# Nanobody changes against an asterid protein phosphatase

The target is a protein phosphatase from an asterid plant, possibly a single domain of it. The site combines exposed β-strands with neighboring loops and helices, and the binder is a 126-residue nanobody. All structures and outcomes here are computed, with binding judged from modelled complexes and never measured.

Target: MVAGSLYLPKEDKLKPRGEDAHFICREENTIGVADGVGGWAKRGVDAGEYARDLMTYSIIALHNQPKGAVDPKMVLYQAYSNTKAKGSSTACIITLTANVLRAINVGDSGFKVIRGGKIVYQSPIQQSSFNCPYQLGNDIGHPNIAMDLEVAVEAGDIVVAGTDGLLDNMHGSEIEEVINRSMVEGEEDPQQLACSIANLALYNSFDKYTDTPYSLAARKAGHAHRGGKVDDITVIVAFIRKT

Starting nanobody: DVQLVESGGGLVQAGGSLRLSCAASGFTSDYDQLYWGRQAPGKGREWVSGIQELAGATAYASSVKGRFTISRDNAKNTLYLQMNNLKPEDTALYYCVKVVRILDPDGKIDEEVDYWGQGTQVTVSS

Folding the sequences together gives this model.
Amino acid sequence: MVAGSLYLPKEDKLKPRGEDAHFICREENTIGVADGVGGWAKRGVDAGEYARDLMTYSIIALHNQPKGAVDPKMVLYQAYSNTKAKGSSTACIITLTANVLRAINVGDSGFKVIRGGKIVYQSPIQQSSFNCPYQLGNDIGHPNIAMDLEVAVEAGDIVVAGTDGLLDNMHGSEIEEVINRSMVEGEEDPQQLACSIANLALYNSFDKYTDTPYSLAARKAGHAHRGGKVDDITVIVAFIRKT
Amino acid sequence: DVQLVESGGGLVQAGGSLRLSCAASGFTSDYDQLYWGRQAPGKGREWVSGIQELAGATAYASSVKGRFTISRDNAKNTLYLQMNNLKPEDTALYYCVKVVRILDPDGKIDEEVDYWGQGTQVTVSS
């Protein structure tokens, strides 16, 4: 798969790198995202450090896997075992083997598969309550709470992965529209598509009136919230190519 | 309207098996997601297993993978969960959920709407 990404950290002078982390490993057809859980800031803990270390150790664990035989559950398990920073985060690690995406997911990060301009798959979201994702950390969670996902894919499929900064601020129809416009214009660069999606998510995050996935979920949970949610935004776009 | 009715719960000893069923009615689209959740007394909801047939996708919580098998019979519009090697920690109210993607009339804002069954109780004795 061929991938590009954009990370737009939330403006915060105390956490200038934000609390998301991600990687693209083209050699092993593997991508990953992590979203540091923000509640730790009240305890003086930078959850972004946990997320960054988890992704760093995921890359290390990934390179220890047999070539062409990546198991994302084993990658996450090894990364979790080696990550010693205080804090917690979500995790989503996705690998392509032949015509199957295999993924391990903890929390409310995730991905969608687009085929012929339509979403044909959406990863499930793990939350204990509204805006309270399942998470991994030294004092909380364990990789055995993760969802093991397998998804059949075809050449020409587009994978859009991200943290909740993407998923809370972009309706599926908006993601489809950006992809369909890109296809009409002949754009074949996953980096440019990731930039387009991330910037629209950013624009929506500052909107105070138009419903987003976040505002709809908040209303269902009994919270008065309109518009988007300002957050760290991580977007990875991967094209599934013919081998 | 979408309606979901679970059945097949009961009392079973550890190591035993049960097969849950979820009969679905109402409108259907090619992009529907169907999944099983569970809730133990005094605990939050836990996602268990899901299926999205159009994508050829099944998914399992890591705690049940290898023990539980999800399947769907489209002719009967019924979702199944075969549960083997049951453990006391599997004790919960099991419910099925259908997630439907609905577009507003202009097709600009879409919403995922969850339809919930009432659940079937599974109790695993030690």
């Amino acid at each position: 798969m061929v991938a590009g990404s954009l990370y737009l950290p939330k403006e915060d002078k105390l956490k200038p790198r934000g609390e998301d982390a991600h990687f693209i490993c083209r050699e092993e057809n593997t991508i990953g995202v992590a979203d540091g859980v923000g509640g730790w800031a009240k305890r003086g803990v930078d959850a972004g450090e946990y997320a960054r270390d988890l992704m760093t150790y995921s890359i290390i664990a990934l390179h220890n896997q047999p070539k062409g035989a990546v198991d994302p559950k084993m990658v996450l398990y090894q990364a979790y075992s080696n990550t010693k920073a205080k804090g917690s985060s979500t995790a989503c690690i996705i690998t392509l083997t032949a015509n199957v995406l295999r993924a391990i997911n903890v929390g409310d990060s995730g991905f969608k598969v687009i085929r012929g301009g339509k979403i044909v798959y959406q990863s499930p979201i793990q939350q204990s309550s509204f805006n309270c994702p399942y998470q991994l950390g030294n004092d909380i969670g364990h990789p055995n709470i993760a969802m093991d996902l397998e998804v059949a894919v075809e050449a020409g499929d587009i994978v859009v992965a991200g943290t909740d900064g993407l998923l809370d601020n972009m309706h599926g129809s908006e993601i489809e529209e950006v992809i369909n416009r890109s296809m009409v214009e002949g754009e074949e660069d996953p980096q440019q598509l990731a930039c387009s999606i991330a910037n629209l998510a950013l624009y929506n995050s500052f909107d105070k009136y138009t419903d987003t996935p976040y505002s709809l979920a908040a209303r269902k949970a009994g919270h008065a919230h309109r518009g988007g949610k300002v957050d760290d935004i991580t977007v990875i776009v991967a094209f599934i190519r013919k081998t | 309207d979408v309606q979901l009715v679970e059945s097949g719960g009961g009392l079973v000893q550890a190591g035993g098996s049960l097969r849950l069923s979820c009969a679905a009615s109402g409108f259907t689209s090619d992009y529907d997601q169907l999944y099983w959740g569970r809730q133990a007394p005094g605990k939050g909801r836990e996602w268990v297993s899901g299926i999205q047939e159009l994508a050829g996708a099944t998914a399992y919580a890591s705690s049940v993978k290898g023990r539980f098998t999800i399947s769907r019979d489209n002719a009967k519009n019924t979702l199944y969960l075969q549960m083997n090697n049951l453990k006391p920690e599997d004790t919960a109210l099991y419910y099925c959920v259908k997630v439907v993607r609905i577009l507003d009339p202009d097709g600009k804002i879409d919403e995922e709407v969850d339809y919930w069954g009432q659940g079937t109780q599974v109790t695993v004795s030690s």

Numbering runs sequentially along each chain, not by an antibody scheme. At the start, the binder's CDR2 and adjacent framework lie along target residues 120–122 and 146–152, while CDR3 reaches target His171, Ser173, Glu176 and Lys220. Each candidate is made from and compared with the reference, the best design so far. Changed residues always belong to the binder.

## 1. Leu103Arg

Leu103, in CDR3, only grazes target Ser173. Predicted binding is stronger with arginine, and this candidate becomes the reference. Arg103 forms a salt bridge with target Glu176. That pairing probably outweighs both the nearby positive charge of target Lys118 and the loss of binder Lys65's salt bridge to target Asp148.

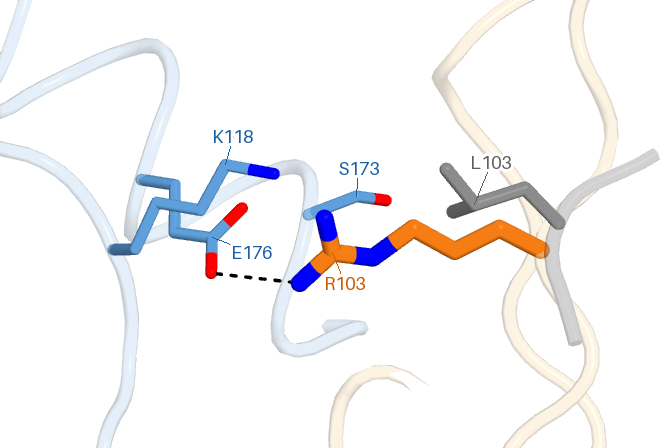
Leu103Arg beside target Lys118, Ser173 and Glu176, with the old side chain gray, the new one orange and target residues blue. These views use one predicted model apiece and draw its polar contacts as dashes; the text counts only contacts that most of the models share.

## 2. Leu54Arg/Arg103Gln

Leu54, in CDR2, rests against target Val120, and Arg103 pairs with Glu176. Predicted binding is essentially unchanged, so the reference stays. Arg54 still meets Val120, while Gln103 gives up the salt bridge and merely brushes Ser173. Escaping the repulsion from Lys118 may offset that loss, or Arg54 may compensate, but the two changes cannot be separated.

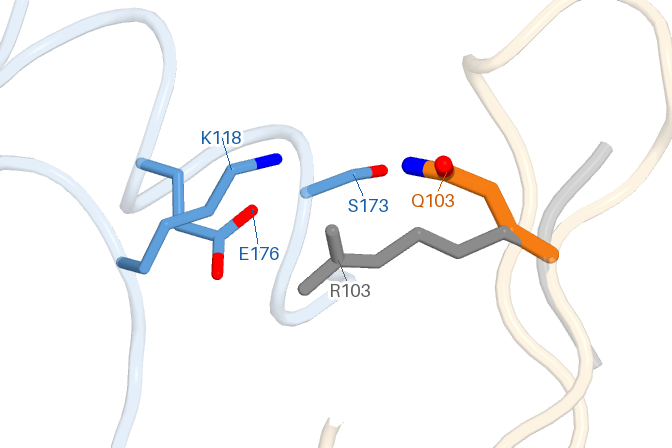
Arg103Gln with target Lys118, Ser173 and Glu176.

## 3. Ala57Glu

Ala57, in CDR2, sits against target Tyr121 and Val151. The calculation strongly disfavors glutamate, and the change is dropped. The model finds no reliable placement for the binder. A methyl group suits this hydrophobic spot, where a longer, charged side chain would probably be crowded and cut off from water.

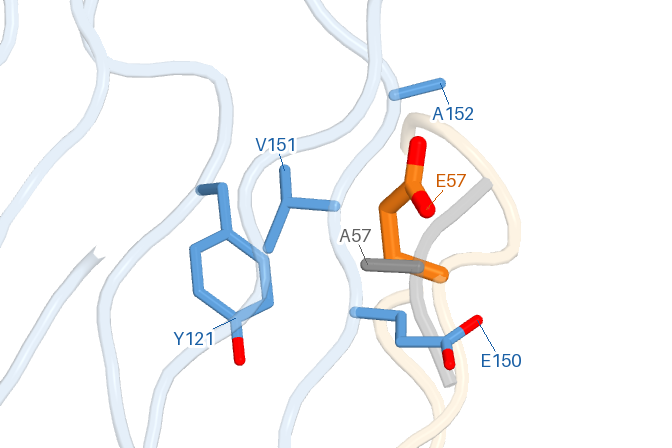
Ala57Glu with target Tyr121, Glu150, Val151 and Ala152.

## 4. Ala55Leu

Ala55, also in CDR2, touches target Tyr121 and shares a backbone hydrogen bond with Val120. The leucine candidate scores above the reference and replaces it. Leu55 lies against Val120, and its moderately larger, branched side chain plausibly covers more of this nonpolar surface.

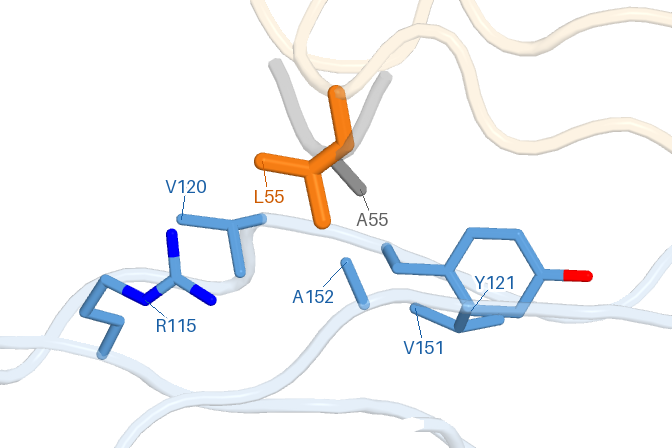
Ala55Leu with target Arg115, Val120, Tyr121, Val151 and Ala152.

## 5. Val99Tyr

Val99, in CDR3, makes no consistent contact with the target. With tyrosine the candidate scores about level with the reference, and it is not kept. Tyr99 does reach target Gln122 with a hydrogen bond. Such a bond may do little more than replace one to water.

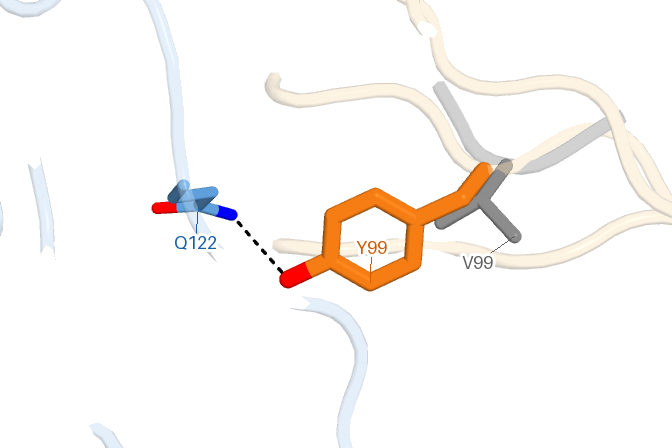
Val99Tyr with target Gln122.

## 6. Gln52Ile/Ile109Leu

Gln52, in CDR2, hydrogen-bonds to the backbone of target Val120 and Gln122 and leans on Tyr121. Ile109, in CDR3, contacts target His171. By the model, this candidate is far less likely to bind, and it is set aside. No dependable binding geometry emerges. Isoleucine cannot supply the hydrogen bonds of a glutamine amide, which makes position 52 the likelier cause, though neither change is tested alone.

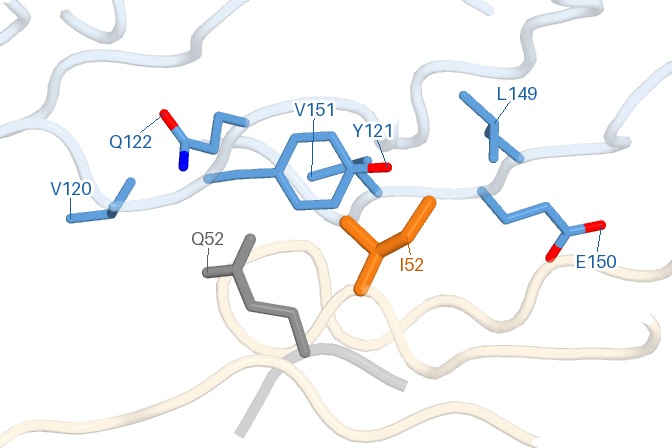
Gln52Ile, laid onto the earlier design's pose, with target Val120, Tyr121, Gln122 and Leu149 to Val151.

## 7. Thr58Leu/Asp106Leu

Thr58, in CDR2, pairs backbone to backbone with target Glu150, whereas Asp106, in CDR3, has no lasting target contact. The calculation favors the pair, and both changes carry forward. Leu58 keeps the backbone bond and Leu106 remains uninvolved, so the contacts do not explain the gain.

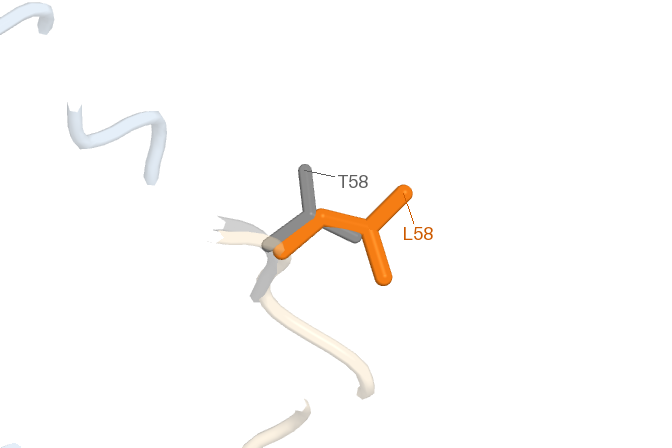
Thr58Leu, with no target residue close enough to be drawn.

## 8. Glu53Gln/Pro105Glu

Neither Glu53 in CDR2 nor Pro105 in CDR3 engages the target consistently. Predicted binding is improved, making this candidate the reference. The new residues also stay out of contact, but the interface shifts. In CDR1, Gln33 now meets target Tyr121 and hydrogen-bonds to the Gln122 backbone, and Tyr35 settles against target Pro124. Binder Gln52, Ser63 and Glu112 lose their respective contacts with Tyr121, Asn144 and Lys220. The benefit is probably indirect and cannot be assigned to either change.

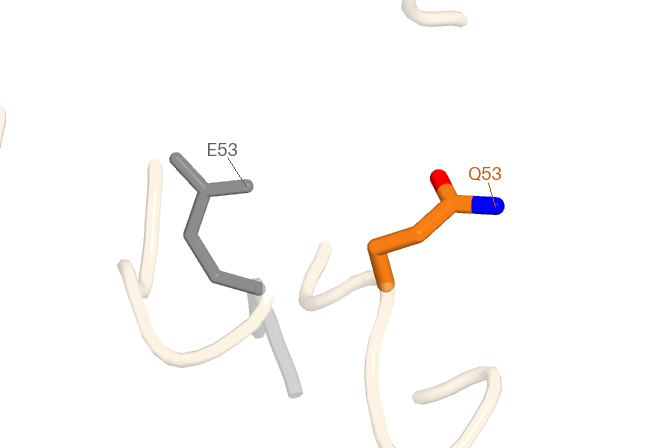
Glu53Gln, with the old binder laid onto the new pose and no target residue close enough to be drawn.

## 9. Arg101Ala

Arg101, in CDR3, lies along target Ile119 and forms a salt bridge with Glu176. Alanine makes predicted binding weaker, so arginine stays. Ala101 reaches neither partner, and binder Tyr31 and Gln33 lose contacts with the target strand. Arginine probably serves twice here, offering its aliphatic stem to Ile119 and its charge to Glu176.

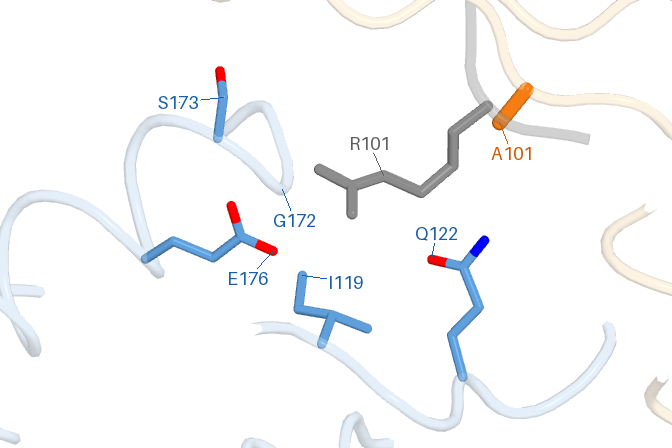
Arg101Ala with target Ile119, Gln122, Gly172, Ser173 and Glu176.

## 10. Leu58Thr/Glu112Leu

Leu58 holds the backbone bond to target Glu150, and Glu112, in CDR3, hydrogen-bonds to target Gln122. This candidate scores far below the reference and is discarded. Thr58 only skims target residues 148–150, while Leu112 loses the Gln122 bond and gains a backbone bond to Lys220. Threonine supported the Glu150 pairing in earlier designs, so suspicion falls on removing the polar Glu112, although that change is not isolated.

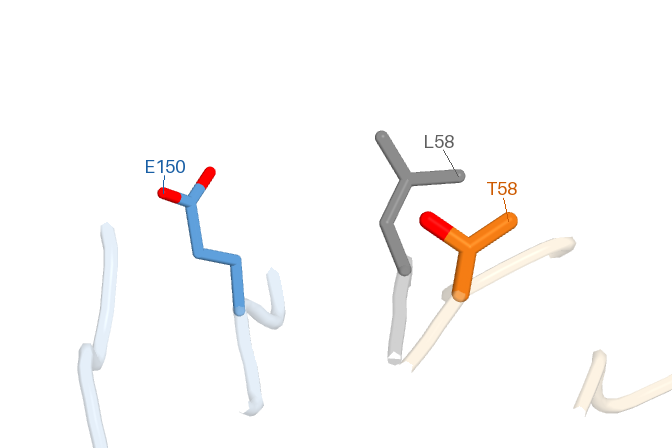
Leu58Thr with target Glu150.

## 11. Ala59Lys

Ala59, in CDR2, lightly touches target Met147, Asp148 and Leu149. Predicted binding is sharply reduced with lysine, and the reference stands. The model cannot settle on a bound arrangement. Binder residues 58 and 60 both bond to the target backbone, so the position between them probably has little room for a long, charged side chain.

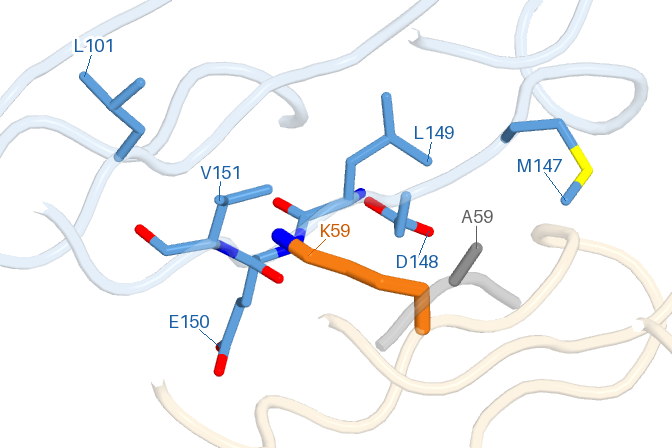
Ala59Lys, laid onto the earlier design's pose, with target Leu101 and Met147 to Val151.

## 12. Leu55Tyr

In the current reference, Leu55 nestles among target Val113, Val120, Tyr121 and Val151, and its backbone bonds to Ala152. Tyrosine is heavily disfavored by the calculation and is not retained. Of those partners, Tyr55 keeps only Val120, and binder Gln33, Tyr35 and Trp47 lose contacts too. The pocket seems to take leucine better than alanine, yet to be too tight for a rigid aromatic ring.

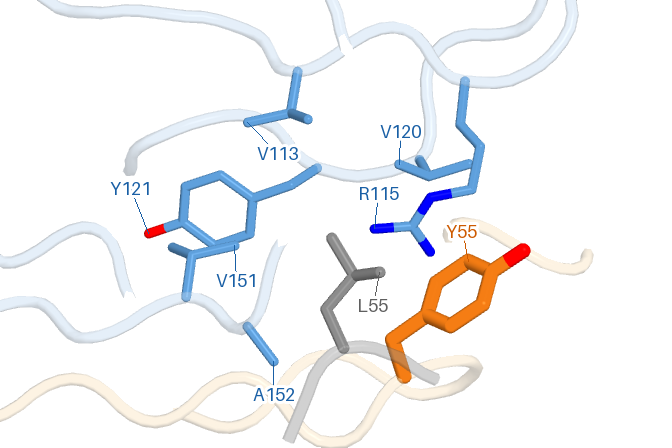
Leu55Tyr with target Val113, Arg115, Val120, Tyr121, Val151 and Ala152.

## 13. Leu54Met

Leu54 still rests against target Val120. The methionine candidate is less likely to bind, by the model, so leucine remains. Met54 preserves that contact, but binder Tyr31, Gln33 and Tyr35 slip off Val120, Tyr121 and Pro124, while other contacts return. A slight reseating of the binder may be responsible. The local contact does not explain the result, particularly as arginine was tolerated here in candidate 2.

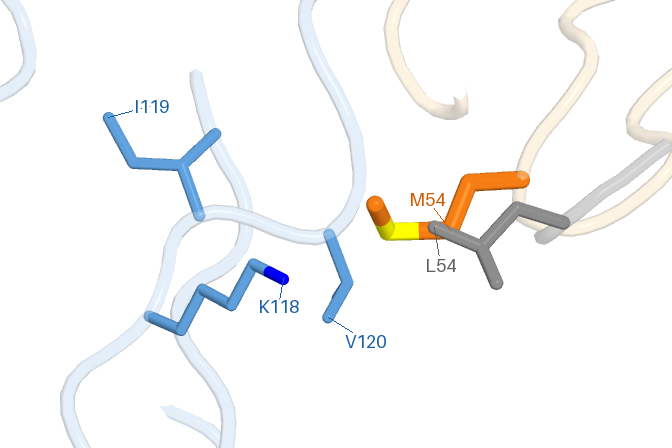
Leu54Met, with the old binder laid onto the new pose, beside target Lys118, Ile119 and Val120.

## 14. Tyr31Lys/Arg103Ile

Tyr31, in CDR1, covers target Val120, and Arg103 touches Ser173 while pairing with Glu176. Predicted binding is much weaker, and neither change is kept. Both new residues lose steady contact with the target. Giving up an aromatic contact and a salt bridge together plausibly explains the drop, but their shares are unknown.

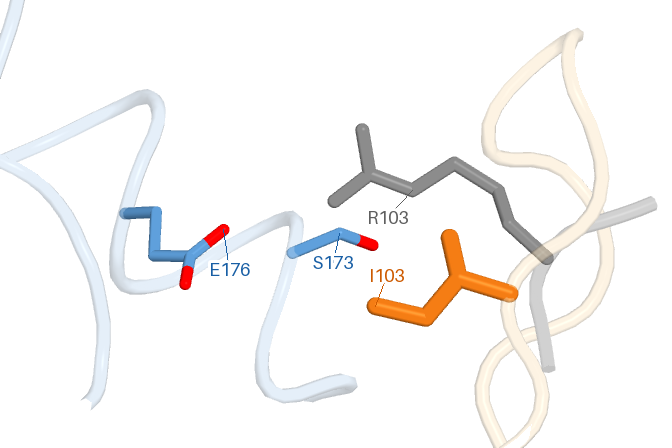
Arg103Ile with target Ser173 and Glu176.

## The resulting design

Candidate 8 is the best overall, carrying Glu53Gln/Ala55Leu/Thr58Leu/Leu103Arg/Pro105Glu/Asp106Leu. Its predicted binding is far stronger than that of the starting design, and its interface is modelled with confidence.

Final nanobody: DVQLVESGGGLVQAGGSLRLSCAASGFTSDYDQLYWGRQAPGKGREWVSGIQQLLGALAYASSVKGRFTISRDNAKNTLYLQMNNLKPEDTALYYCVKVVRIRDELGKIDEEVDYWGQGTQVTVSS

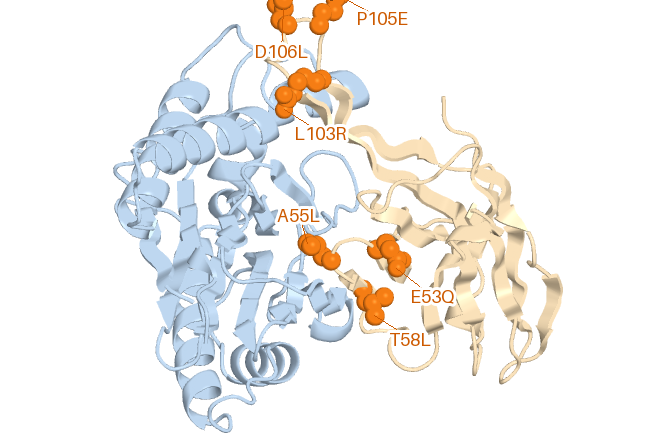
The whole final complex, with the target pale blue, the binder pale orange and side chains that differ from the start as orange spheres.

## What this target wants

The predictions favor a close hydrophobic fit around target Val120, Tyr121 and Val151: leucine at binder positions 54 and 55, and a small alanine at 57. Beside this patch, binder residues 55, 58, 60 and 62 pair with the target backbone, with alanine preferred at 59.

In CDR3, the predictions favor arginine facing target Glu176 at position 101 and, less decisively, at 103. Binder Asp110 bonds to target residues 171–173 and Glu111 pairs with Lys220, though neither is varied. Tyr31, Gln52 and Glu112 appear worth keeping, on evidence from paired changes only.

The changes to avoid, by these calculations, are long charged side chains at 57 or 59, a bulky aromatic at 55, methionine at 54 and shortening Arg101. An added hydrogen bond need not improve predicted binding, while changes away from the contact surface sometimes do.